# An antibody Fv against a bacterial ChrR-like cupin domain-containing protein

Target sequence: MAKKQQEIHEVESIPWRPVENCPGVYEKILNYDPETGSVTRLLKYEPGTRTEEVLVHDFYEEILVLEGTLIDVRKNLVFKKGYYGYRHPGMEHGPYYSPDGMITFEIRTYECKKDKGHGEVESDDRG

Starting Fv, with heavy (HC) and light (LC) chains each numbered sequentially: VH: EVQLVESGGGLVQPGGSLRLSCAASGFTSNGLSNHWVRQAPGKGLEWVAYIILVDGKTYYADSVKGRFTISADTSKNTAYLQMNSLRAEDTAVYYCAREGVTSKSTVGLKFYWGQGTLVTVSS VL: DIQMTQSPSSLSASVGDRVTITCRASQSIGSFVAWYQQKPGKAPKLLIYSASKLQSGVPSRFSGSRSGTDFTLTISSLQPEDFATYYCQQFYGISFTFGQGTKVEIK

Folding the sequences together gives this model.
């Protein structure tokens, strides 16, 4: 099974949902694959948002910065509109600071694991 | 050992200008941001401005916006505060502070402070 | 701006007393709070960062805690050198704000 087929459509009316335990962080889930747990989403940081931890994921992640600024504080790197990234599982990143806020388009991909679901969308993610 | 040393304080007339410097040393990386914080005689601490060191983005308190300019020269590890159109209420000790990361591992953010430099605005 | 409402503004205490000072943030700010001690004519001294982490060289009688948007600095047994003014500071927002300060005086 793959992500549900969807025609090109407007996403502005989809409500932002707070990411649990992540003050200032919101997401819109645009699509997901229930068998693998792979997800396509928008992620938003309100102005001044910080995350507290170095992040390590067990999925592949593509990221495109659509708006604003995202700073990887530990690596001292600035990501701005038009910046693209692709992370393999295990890549360390963060903690983050976004003084002016930001929005990213993100794709999470799990390889070939039916019993590893993204059904825990609420428990993660800071980027 | 990390150190922040402010300089450039002094006596200045209302409407005058003054430039403060903050030299940083002992940091293992450039850090995230450099701040100026002031304290008027007998009063509490007031944040004034900060600069994001990696990209030069600046932020100001409303009380100084348009009059003060923060800048940094990362090659000299020094931040500056240019103060123009000074007023009596700008009289304060000005502290430099830097938000830094102590290592590349999982470590919390810390603020480091200088000893302050006195600015007196008086006719 | 995120407001930090610090209380009390002053307190009187004796050596050996347990002292508690609080700050309330006007919104959720995670653990992005620092606590400072300041003595007359001196720079602020960092005591606690990230709400509860003790700065190196600070005595273990100082501790910090968080419950939601409420932040607490505790001195478990007050010493003569602890009579000072204490400030909380948030560093989550884009305008870094301080509490109004708490002066701890000898009773």

All structures here are models, and every statement about binding is a prediction drawn from them, not a measurement.

## The third loops of both chains

The first mutant was HC Lys104Thr + LC Gly93Ser. The lysine had grazed target Arg74, and the glycine target Gly48 and Tyr97. The result was a large predicted loss, with no reliable binding pose. Such faint contacts hardly explain it, although serine may have crowded a spot suited to glycine.

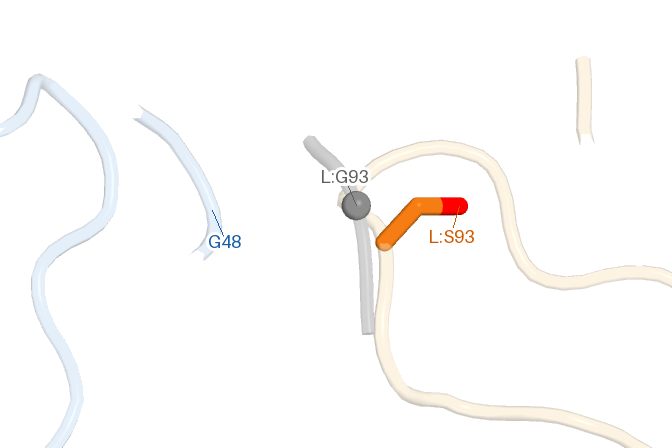
LC Gly93Ser beside target Gly48, with the old residue gray, the new orange and the target blue. The close-ups each come from a single predicted structure, whose polar contacts are dashed; some don't hold up in repeat predictions, and the text doesn't count them.

In HC Val101Tyr + HC Leu109Phe, the valine had rested on target Val73, while the leucine only brushed Arg50 and Val73. The pair was predicted to improve binding and became the baseline. HC Tyr101 reached target Arg74 and Pro95, and HC Phe109 covered Val73 and Pro95. Aromatic faces stack well against proline, which probably helped, though neither replacement was tested alone.

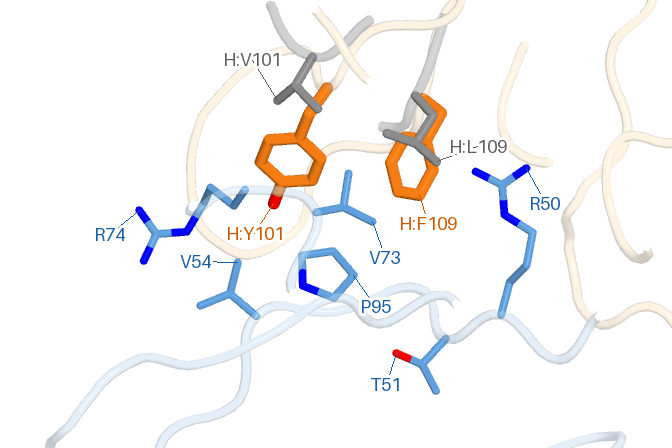
HC Val101Tyr + HC Leu109Phe near target Val73, Arg74 and Pro95.

HC Ser103Gly + HC Phe109Leu changed a serine with no lasting contact and the ring on target Val73 and Pro95. This mutant was a poorer predicted binder and was dropped. HC Gly103 found no partner, the leucine again only skimmed the target, and LC Ser28 left target Pro23. Leucine was probably too small to replace the ring.

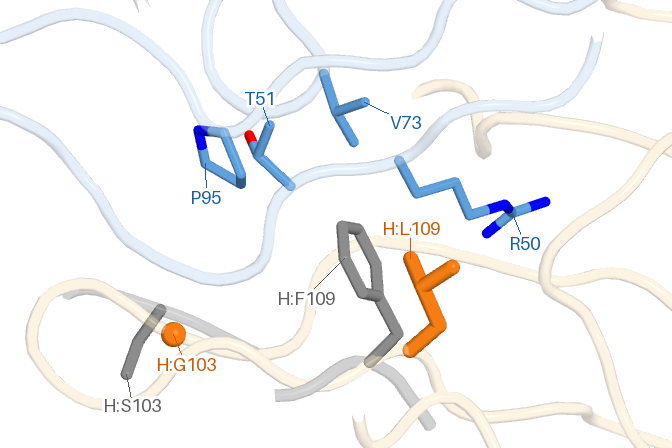
HC Ser103Gly + HC Phe109Leu with target Arg50, Val73 and Pro95.

HC Phe109Tyr + LC Gly93Pro altered that same ring and a glycine whose backbone now hydrogen-bonded to target Gly48 and Tyr97. The combination was predicted to be severely damaging and was discarded. No dependable pose emerged. Proline lacks an amide hydrogen and restricts the backbone, so this site may need glycine, but burying the tyrosine hydroxyl could also have been costly.

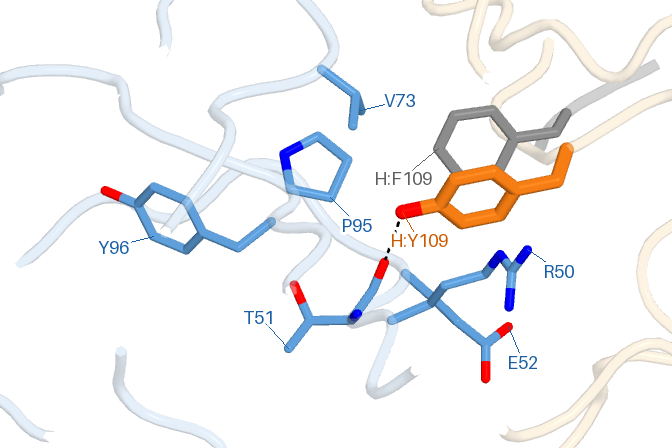
HC Phe109Tyr near target Arg50, Val73 and Pro95.

## The light chain around target Arg50

Next came HC Ser105Lys + LC Tyr92Phe. The serine had no steady partner, whereas the tyrosine lay on target Thr49 and Arg50 and hydrogen-bonded to the Pro23 backbone. The replacements were predicted to be tolerated, with no clear gain, and the baseline stayed. HC Lys105 made no stable contact, and LC Phe92 packed on target Pro23 and Thr49, suggesting that the hydroxyl was dispensable.

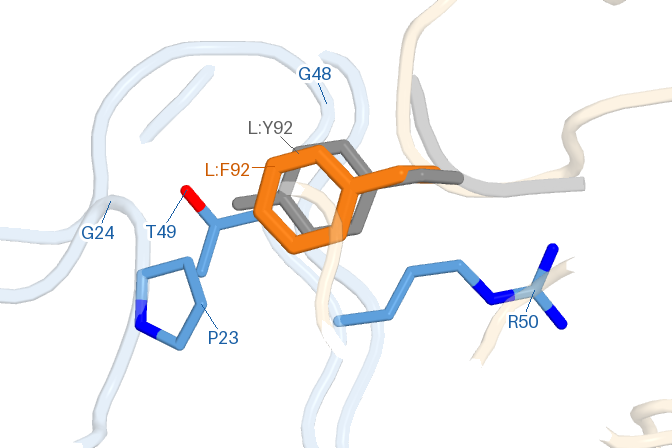
LC Tyr92Phe with target Pro23, Thr49 and Arg50.

HC Ser105Arg + LC Phe32Pro replaced the same serine and a ring spanning target Arg50, Thr51 and Glu52. The mutant was predicted to impair binding greatly and was set aside. It could not be placed with confidence. Since lysine had been accepted at HC 105, the likelier cause was proline, which removes a broad surface and can distort a loop.

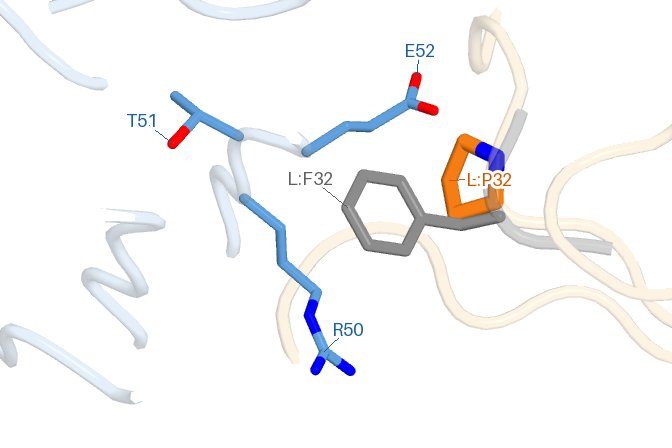
LC Phe32Pro, overlaid on the earlier pose, beside target Arg50, Thr51 and Glu52.

## The patches at target Val78 and Pro99

In HC Val54His + HC Tyr101Thr, the valine had touched target Asn76 and Val78, and the tyrosine Arg74 and Pro95. A large predicted loss left the baseline unchanged. The pose was uncertain, but a polar histidine may suit the Val78 patch poorly, and threonine offers far less surface than tyrosine.

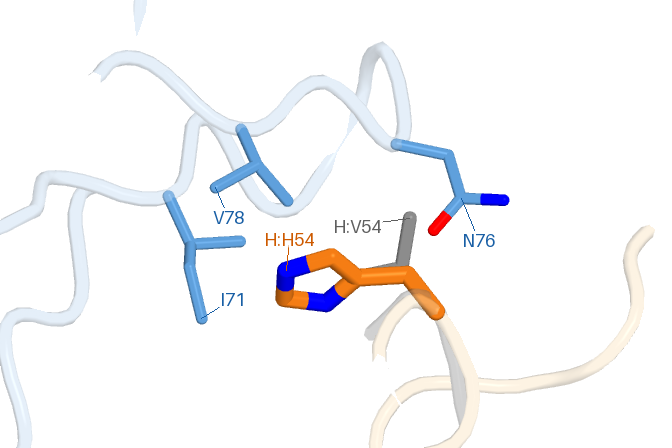
HC Val54His, overlaid on the earlier pose, near target Ile71, Asn76 and Val78.

HC Val54Ile + LC Ile94Arg changed that valine again, along with an isoleucine resting on target Pro99. This better predicted binder became the baseline. HC Ile54 packed on target Val78. LC Arg94 kept the Pro99 contact, hydrogen-bonded to its backbone and formed a salt bridge with target Asp100. A long stem with a positive tip plausibly suits a proline next to an acid, though the isoleucine may have contributed.

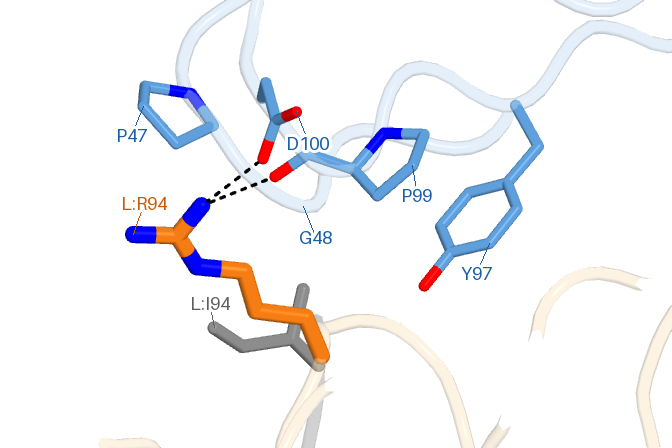
LC Ile94Arg with target Tyr97, Pro99 and Asp100.

## Aromatic residues and neighboring loops

HC Thr102Val + LC Tyr92Trp involved a threonine without steady contacts and the tyrosine at target Pro23, Thr49 and Arg50. The pair was predicted to be advantageous and was carried forward. HC Val102 stayed free, while LC Trp92 spread over target Pro23, Gly24, Gly48, Thr49 and Arg50 and hydrogen-bonded to the Arg50 backbone. Indole's wider face and NH donor probably supplied what the smaller rings could not.

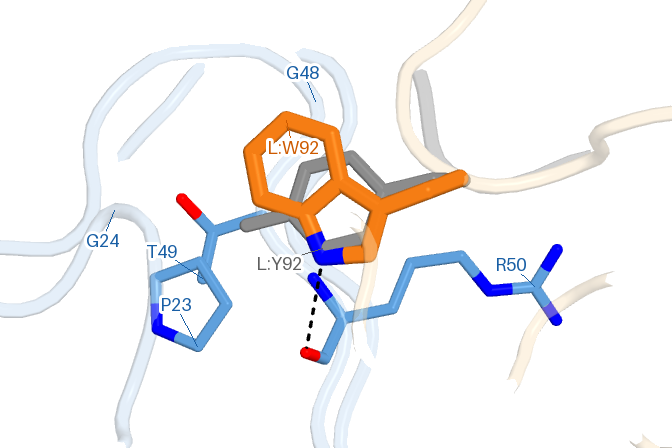
LC Tyr92Trp against target Pro23, Gly24, Gly48, Thr49 and Arg50.

Two rings were exchanged in HC Tyr59Lys + LC Phe91Leu. The tyrosine had packed on target Pro99 and Asp100, hydrogen-bonding to the latter, and the phenylalanine's backbone had bonded to target Arg50. The mutant was a far poorer predicted binder and was not kept. LC Leu91 preserved its bond, but HC Lys59 made no lasting contact, and LC Ser31 and LC Trp92 each lost a hydrogen bond. LC Arg94 did gain target Pro47. Positive charge near target Asp100 apparently could not replace a well-seated ring.

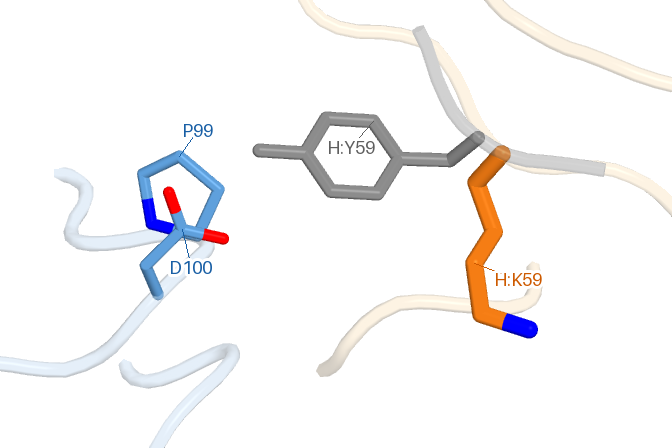
HC Tyr59Lys beside target Pro99 and Asp100.

HC Phe109Leu + LC Ser31Arg replaced the ring on target Val73 and Pro95 and a serine that hydrogen-bonded to Glu52 through backbone and side chain. A predicted loss followed, so the baseline held. The leucine reached only Val73, the arginine lay against Glu52 without a salt bridge, and LC Gly93 lost its bond to target Gly48. The short serine probably fit this acid better.

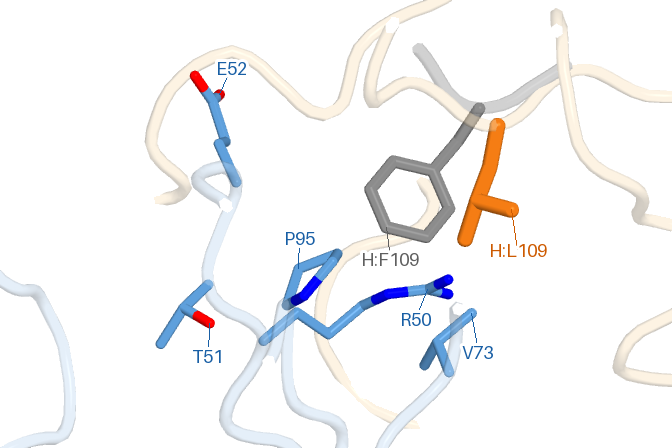
HC Phe109Leu near target Arg50, Val73 and Pro95.

## The second and third heavy-chain loops

Neither residue replaced in HC Gly100Val + HC Val107Gly had a steady hold on the target. The mutant was predicted to improve binding and became the baseline. The new residues also stayed clear, but HC Lys104 now packed on target Val54 and Glu92 and formed a salt bridge with Glu92. Moving the flexible glycine may have reshaped the loop and positioned the lysine.

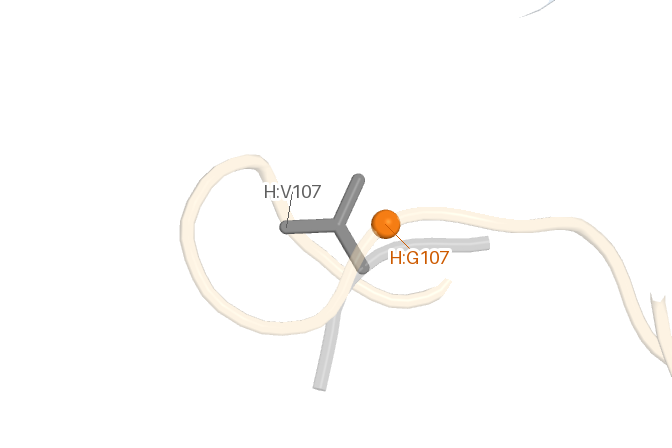
HC Val107Gly, with no target residue close enough to draw.

HC Lys57His + HC Phe109Leu changed a lysine salt-bridged to target Asp100 and the ring on Val73 and Pro95. This was predicted to be damaging and was rejected. The largely neutral histidine only grazed Asp100, and the leucine again missed Pro95. HC Ile52 gained target Ile71, but HC Leu32 left Tyr97 and LC Arg94 stopped packing on Pro99. Lost charge and reduced packing probably both mattered.

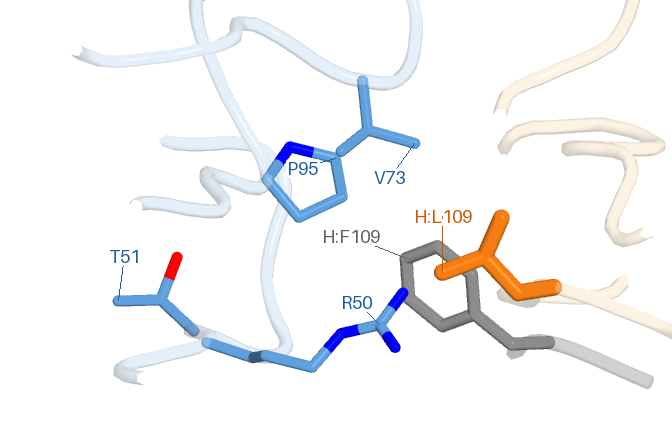
HC Phe109Leu with target Thr51, Val73 and Pro95.

In HC Ile52Thr + HC Ile54Leu, the first isoleucine had lain on target Tyr97, and the second on Asn76, Leu77 and Val78. The predicted loss was large, and the baseline remained. HC Leu54 kept all three partners and HC Asp55 gained Val78, but HC Thr52 left Tyr97 and barely reached Pro99. Packing by HC Lys104 and LC Arg94 also diminished. The smaller, polar threonine was the likelier cause.

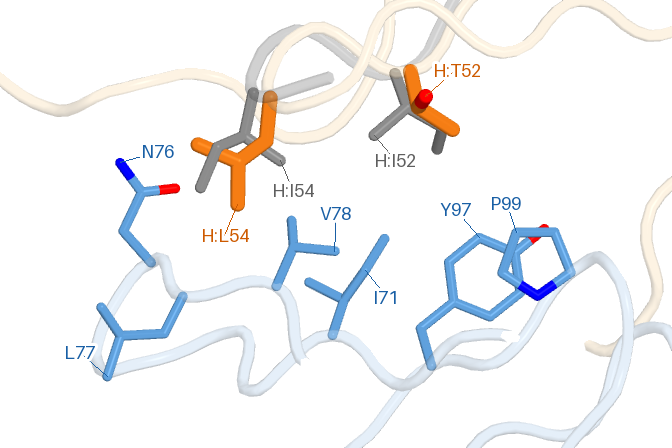
HC Ile52Thr + HC Ile54Leu near target Asn76, Leu77, Val78, Tyr97 and Pro99.

## What the target favors

The best design, a far better predicted binder than the start, carried HC Val54Ile + Gly100Val + Val101Tyr + Thr102Val + Val107Gly + Leu109Phe and LC Tyr92Trp + Ile94Arg.

Its sequence: VH: EVQLVESGGGLVQPGGSLRLSCAASGFTSNGLSNHWVRQAPGKGLEWVAYIILIDGKTYYADSVKGRFTISADTSKNTAYLQMNSLRAEDTAVYYCAREVYVSKSTGGFKFYWGQGTLVTVSS VL: DIQMTQSPSSLSASVGDRVTITCRASQSIGSFVAWYQQKPGKAPKLLIYSASKLQSGVPSRFSGSRSGTDFTLTISSLQPEDFATYYCQQFWGRSFTFGQGTKVEIK

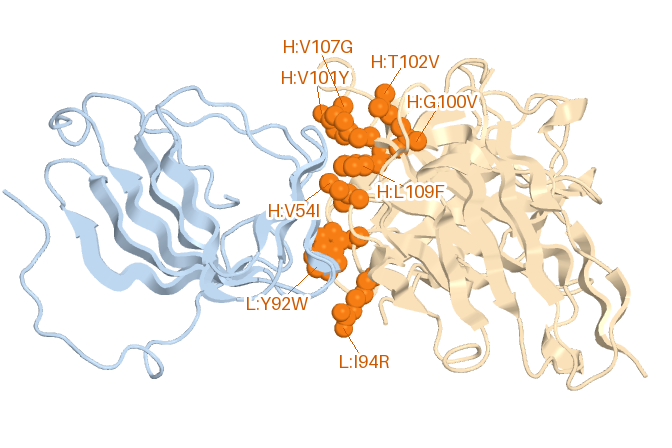
The final complex, with the target pale blue, the binder pale orange and the changed side chains as orange spheres.

Although replacements always came in pairs, the predictions favor aromatic rings at HC 101 and HC 109 over target Val73 and Pro95, at HC 59 on Pro99, and at LC 32 and LC 92 around Arg50, with tryptophan preferred at LC 92. They favor branched hydrophobic residues at HC 52 and HC 54, facing target Tyr97 and Val78. Charges pair HC Lys57 and LC Arg94 with target Asp100, HC Lys104 with Glu92, and HC Glu99 with Arg50. Small residues suit LC 31 and LC 93, where serine and glycine make hydrogen bonds.

The predictions disfavor prolines at LC 32 and LC 93, leucine at HC 109, polar residues at HC 52 and HC 54, and trading a fitted contact for a charge merely because an acid lies nearby.